# Fitting a helical minibinder to a DUF2808 protein

The target, a DUF2808 domain-containing protein from Oscillatoriales, posed a problem of mixed chemistry: its surface combines greasy side chains with charged and polar ones. A binder has to cover the former without stripping water from the latter and leaving them unpartnered. Every structure and binding outcome here was computed, not measured.

Target sequence: MRSIPYRSDRVRILIYTAAIALALATSIPADNASARTEGGLHVEGAVQFPQNRSRIVRHTIRFHIPQGSSPLSQLNIDVPEGIRISDNIALTDKSGRKIDANISVMGNKVIVDFPQPIAPESKLKLDLNNIRRRGVSNAWIYRVSAKLVGLEADVPIGIAQIRVY

Starting 72-residue minibinder: SREEELRELFEELKPKFIEFIEEERPKRDYFDLEDAAYNYAQKVIESLEGYSPEDKMFLYLVYNDFIKEYLQ

## Trial 1: K16A

Binder Lys16, in helix 1, only grazed target Leu14 and Thr17. Alanine scored about level with the starting design and was not kept. It still brushed target Thr17, suggesting that the long lysine side chain had contributed little.

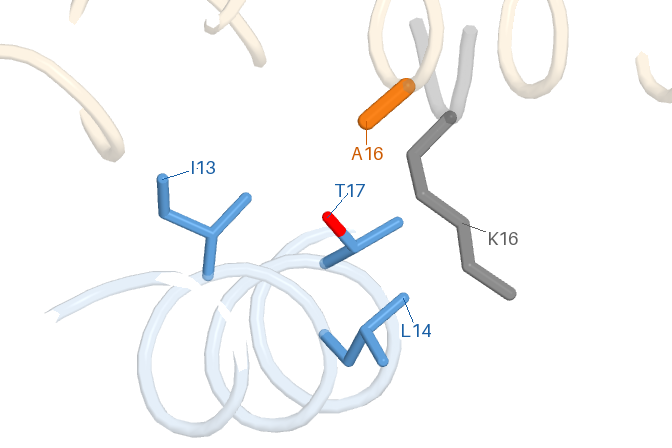
K16A near target Ile13, Leu14 and Thr17, with the old side chain gray, the new one orange and target residues blue. Here and below, any dashes link polar atoms that lie close in one sampled model; the text goes by what most predictions agree on, which may be fewer bonds.

## Trial 2: Q42L

Binder Gln42, in helix 2, lay against target Pro50 and Gln51 and hydrogen-bonded to the latter's backbone. Leucine was predicted to weaken binding and was dropped. No reliable pose emerged, possibly because a hydrocarbon side chain cannot satisfy that backbone group.

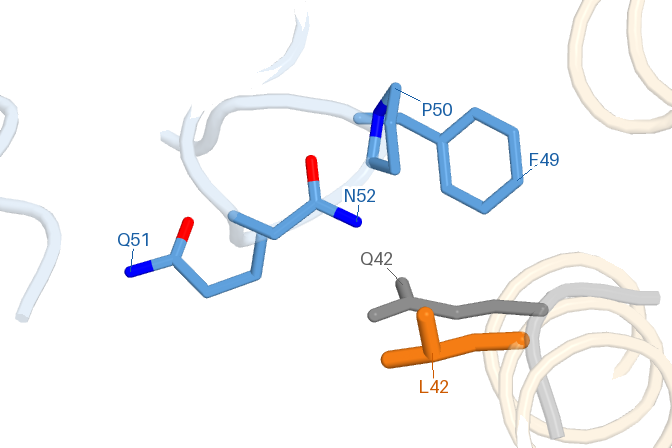
Q42L beside target Phe49, Pro50, Gln51 and Asn52.

## Trial 3: Y38D

Binder Tyr38, in helix 2, rested against target Phe49 and Arg58. Aspartate scored far above the starting design, and this variant became the current lead. Asp38 kept the Phe49 contact and formed a salt bridge to Arg58, which binder Glu34 now also reached. A carboxylate probably suited the positive arginine better than an aromatic ring had.

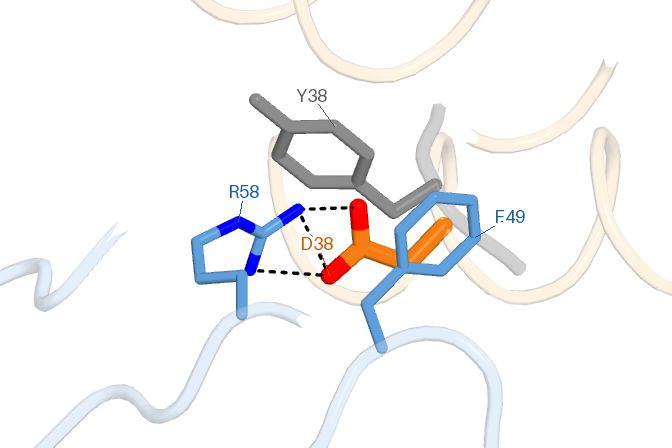
Y38D with target Phe49 and Arg58.

## Trial 4: R28Y and D38Y

Binder Arg28, in a loop, just brushed target Ser27, while binder Asp38 touched target Phe49 and paired with target Arg58. The calculation disfavored the double edit, which was discarded. In a shifted pose, Tyr28 found no steady partner, and binder positions 34 and 38 lost their bridges to Arg58. That loss is a plausible cause, though the edits were not separated.

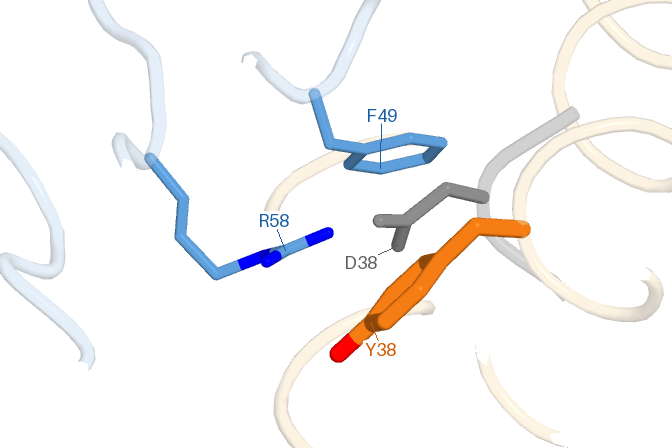
D38Y with target Phe49 and Arg58.

## Trial 5: E34D

Binder Glu34, in helix 2, formed salt bridges with target Arg58 and Lys125 but sat near the like charge of target Asp127. Aspartate was predicted to strengthen binding and was carried forward. Asp34 retained only the Lys125 bridge, while a shift brought binder Glu54 to target Arg55 and binder Tyr63 to target Phe49. The shorter reach may have eased repulsion from Asp127.

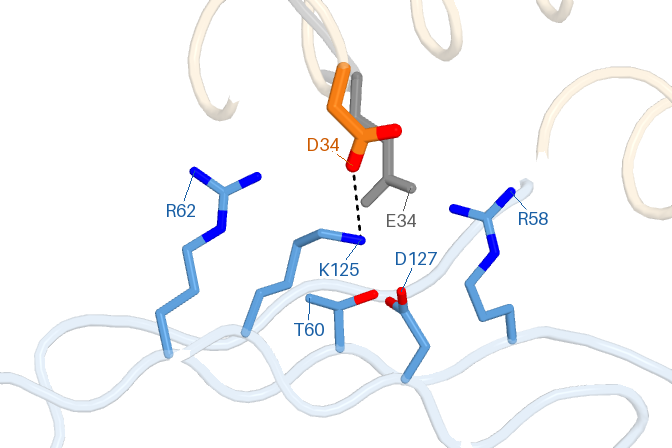
E34D among target Arg58, Thr60, Arg62, Lys125 and Asp127.

## Trial 6: M57E

Binder Met57, in helix 3, leaned on target Arg55 and Ile56. Glutamate left predicted binding about unchanged, so the current lead stood. Glu57 touched target Ser54 and engaged both the charge and the backbone of Arg55. Salt bridges from binder Asp35 to target Arg62 and from binder Glu54 to Arg55 disappeared, perhaps cancelling the gain.

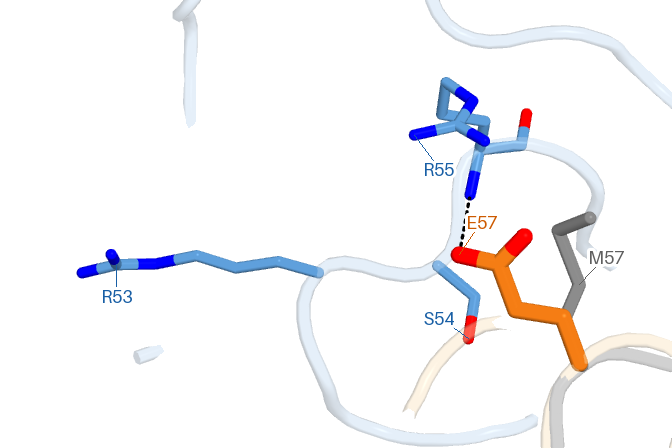
M57E near target Arg53, Ser54 and Arg55, with the old binder laid onto the new pose.

## Trial 7: E46I

Binder Glu46, in helix 2, hydrogen-bonded to target Asn52. Isoleucine scored far below the current lead and was set aside. The complex could not be modelled with confidence. A branched, nonpolar side chain may have been a poor neighbor for this polar loop.

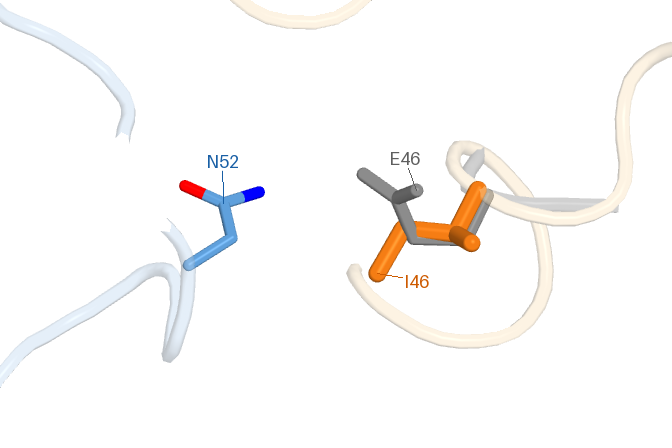
E46I near target Asn52, with the variant laid onto the earlier pose.

## Trial 8: E46Y

The same binder Glu46, partner of target Asn52, was changed to tyrosine. This was strongly disfavored by the calculation and was not kept. Again there was no dependable pose. Tyrosine can hydrogen-bond, so its bulk or the missing charge seemed the likelier problem.

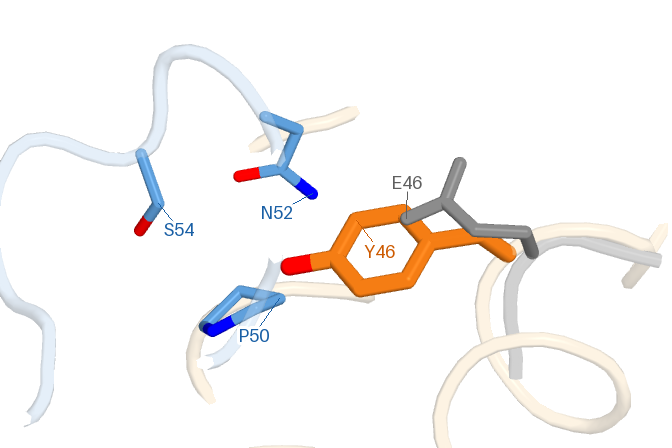
E46Y near target Pro50, Asn52 and Ser54, with the variant laid onto the earlier pose.

## Trial 9: E46D and M57E

Binder Glu46 hydrogen-bonded to target Asn52, and binder Met57 lay against target Arg55 and Ile56. The calculation favored the combined edits, and both entered the current lead.

The pose moved, leaving Asp46 only faintly in touch with Asn52, which now hydrogen-bonded to binder Tyr60. Glu57 contacted target Ser54 and took over the Arg55 salt bridge from binder Glu54. Since M57E alone had been neutral, the shorter acid at 46 probably helped, either by itself or together with Glu57.

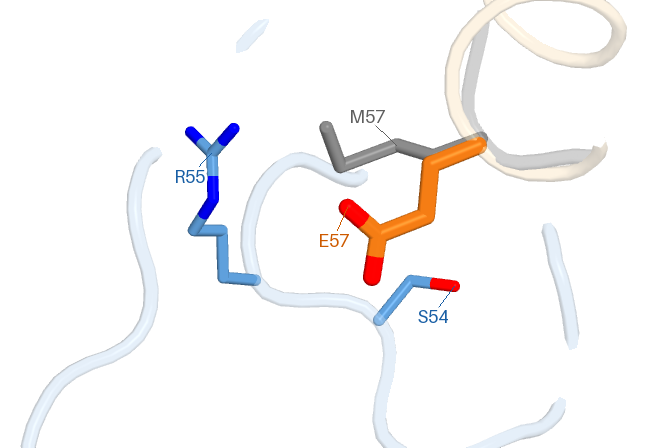
M57E with target Ser54 and Arg55, with the old binder laid onto the new pose.

## Trial 10: E49L

Binder Glu49, in a loop, had no lasting target contact in the current lead. Leucine was predicted to weaken binding and was rejected. It found no partner either, and the shifted pose lost the bridge from binder Asp35 to target Arg62. Contacts at the edited position did not explain the result.

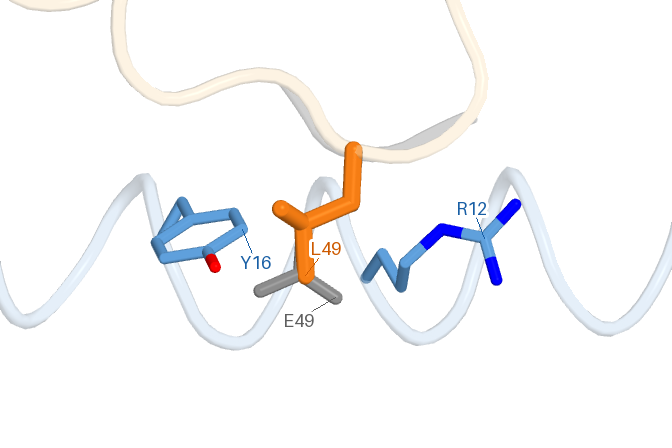
E49L with target Arg12 and Tyr16, with the old binder laid onto the new pose.

## Trial 11: Y30L and N64K

Binder Tyr30, in helix 2, covered target Thr92, Lys94, Ser95 and Gly96. Binder Asn64, in helix 3, touched target Phe49 and hydrogen-bonded to target Arg58. The pair scored far below the current lead and was dropped.

In the altered pose, Leu30 reached only Lys94 and Ser95. Lys64 stayed on Phe49 but traded its Arg58 bond for one to the backbone of target Ile56. Reduced coverage, a positive charge near Arg58, or both could have been responsible.

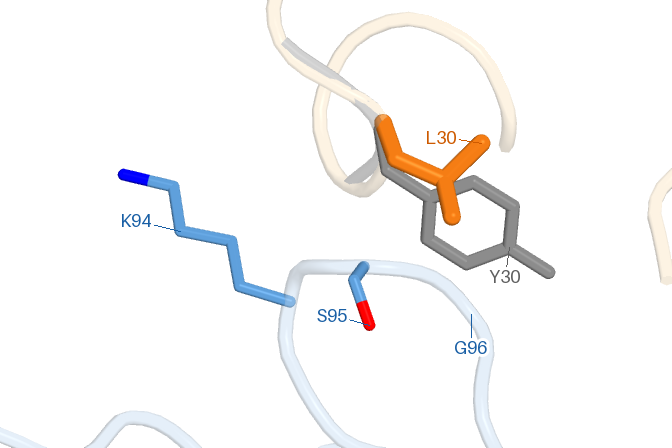
Y30L by target Lys94, Ser95 and Gly96, with the old binder laid onto the new pose.

## Trial 12: F31E

Binder Phe31, in helix 2, nestled among target Arg62, Asp93, Lys94, Lys123, Leu124 and Lys125. Glutamate was disfavored by the calculation and was not adopted. As the pose shifted, it paired with Arg62 and still touched Lys94, but lost the other packing and approached the negative target Glu44. Lysine and arginine have long hydrocarbon stems, which may explain why this basic patch preferred a nonpolar partner.

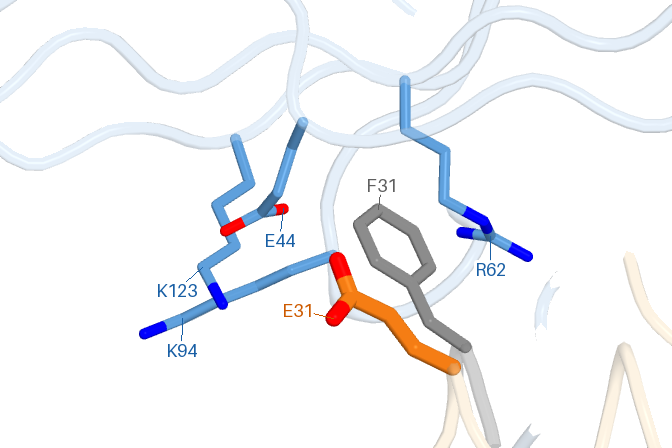
F31E among target Glu44, Arg62, Lys94 and Lys123, with the old binder laid onto the new pose.

## Trial 13: R28G and K43R

Neither binder Arg28, in a loop, nor binder Lys43, in helix 2, contacted the target consistently. Together the edits were predicted to weaken binding greatly, and neither was kept. No trustworthy pose remained, and the contacts offered no explanation. Glycine might have loosened the loop, but it was not tested alone.

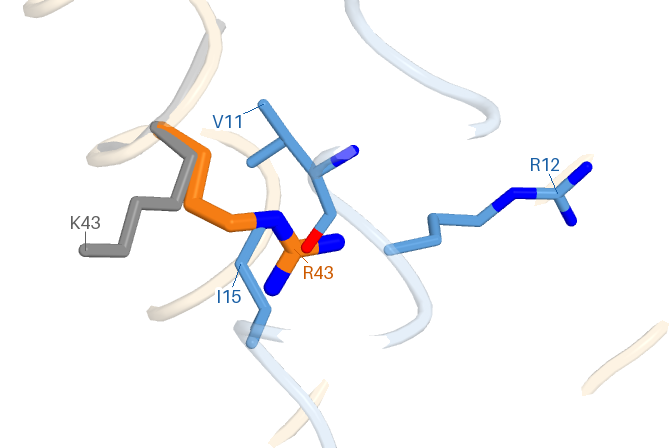
K43R with target Val11, Arg12 and Ile15, with the variant laid onto the earlier pose.

## Trial 14: D34H

Binder Asp34 formed a salt bridge with target Lys125. Histidine scored about the same, so aspartate stayed. In a shifted pose, His34 lay against Lys125 and hydrogen-bonded to it, suggesting that a compact polar partner could serve without a negative charge.

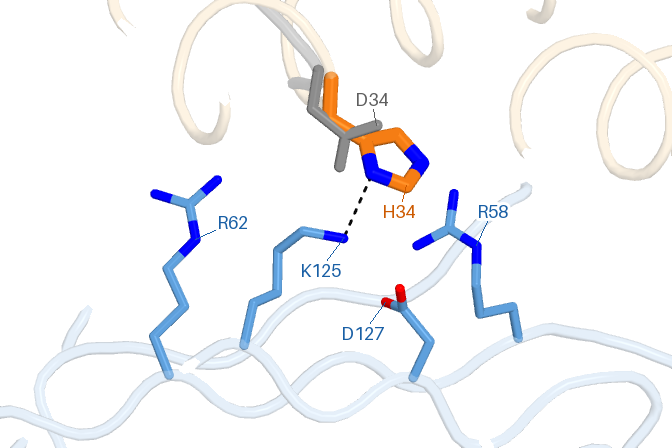
D34H among target Arg58, Arg62, Lys125 and Asp127.

## Trial 15: F31M

Binder Phe31 occupied the patch around target Arg62, Lys94, Lys123 and Lys125. The calculation had no clear preference for or against methionine, and phenylalanine remained. Despite a shift, Met31 kept those contacts, and its backbone hydrogen-bonded to Arg62. Nonpolar bulk appeared to matter more than aromaticity.

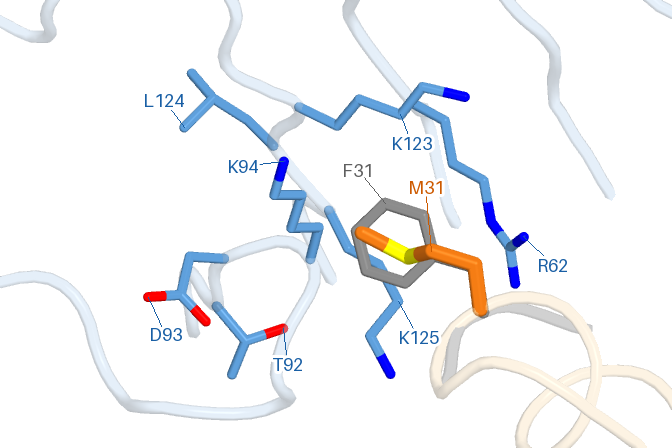
F31M among target residues including Arg62, Lys94, Lys123 and Lys125.

## Trial 16: K16Y

Binder Lys16 had no persistent target contact by this stage. Tyrosine scored below the current lead and was discarded. It reached target Val11 and Ile15, while binder Phe20 and Tyr40 met target Leu22. These added hydrophobic contacts may have drawn the complex into a less favorable arrangement.

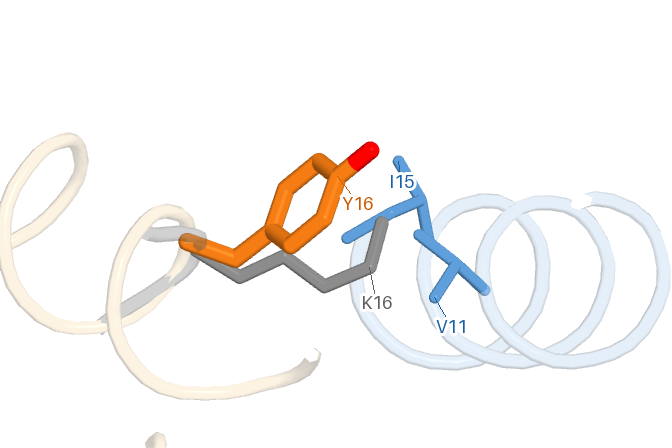
K16Y with target Val11 and Ile15, with the old binder laid onto the new pose.

## Trial 17: E49R

Binder Glu49, still without a steady target partner, had its charge reversed. Predicted binding was essentially unchanged, and glutamate was retained. The pose shifted, but Arg49 also made no lasting contact. Taken with the leucine result, this suggested a preference for a water-loving residue of either charge.

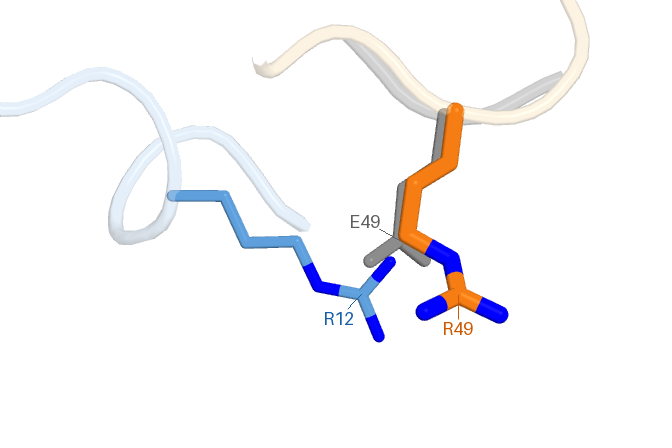
E49R with target Arg12, with the old binder laid onto the new pose.

## Trial 18: F31K and Q42F

Binder Phe31 sat in the basic patch around target Arg62, while binder Gln42 met target Pro50 and bonded to the backbone of target Gln51. The calculation strongly disfavored the combination, leaving the current lead in place. The variant could not be placed reliably. Charge repulsion at 31 and a lost hydrogen bond at 42 were both plausible causes.

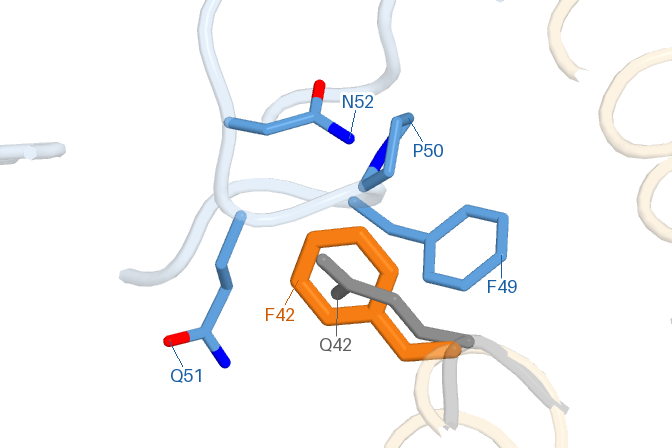
Q42F beside target Phe49, Pro50, Gln51 and Asn52, with the variant laid onto the earlier pose.

## What the predictions favor

The best design came from trial 9. It carried E34D, Y38D, E46D and M57E and scored far above the start, with a confidently predicted interface.

Final sequence: SREEELRELFEELKPKFIEFIEEERPKRDYFDLDDAADNYAQKVIDSLEGYSPEDKEFLYLVYNDFIKEYLQ

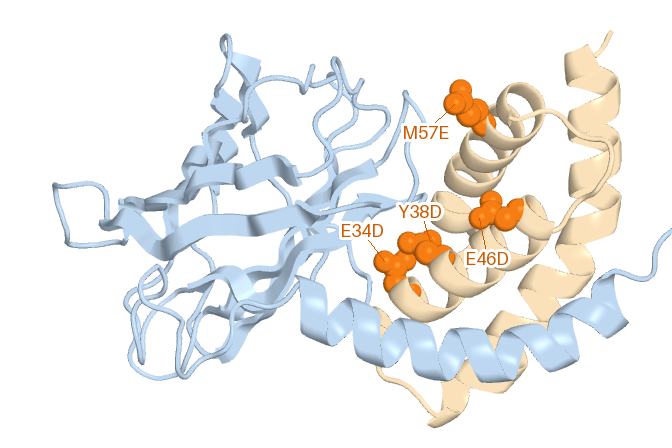
The final complex, with the target pale blue, the binder pale orange and side chains that differ from the start as orange spheres.

Binder helices 2 and 3 carried the modelled interface. The predictions favor well-placed acids facing the target's basic residues: binder Asp38 with target Arg58, Asp35 with Arg62, and Asp34 with Lys125, where histidine also served. Binder Glu57 paired with target Arg55, but was favored only alongside Asp46.

For packing, they favor phenylalanine or methionine at binder position 31, and glutamine at 42 to satisfy the target backbone. Binder Tyr60, Tyr63 and Asn64 gathered around target Phe49, and binder Tyr30 covered the loop at target Lys94, although none was tested alone.

They argue against an acid at binder position 31, leucine at 42 or 49, isoleucine or tyrosine at 46, and tyrosine at 16. Overall, they favor adding charge pairs where existing packing and backbone hydrogen bonds can be preserved.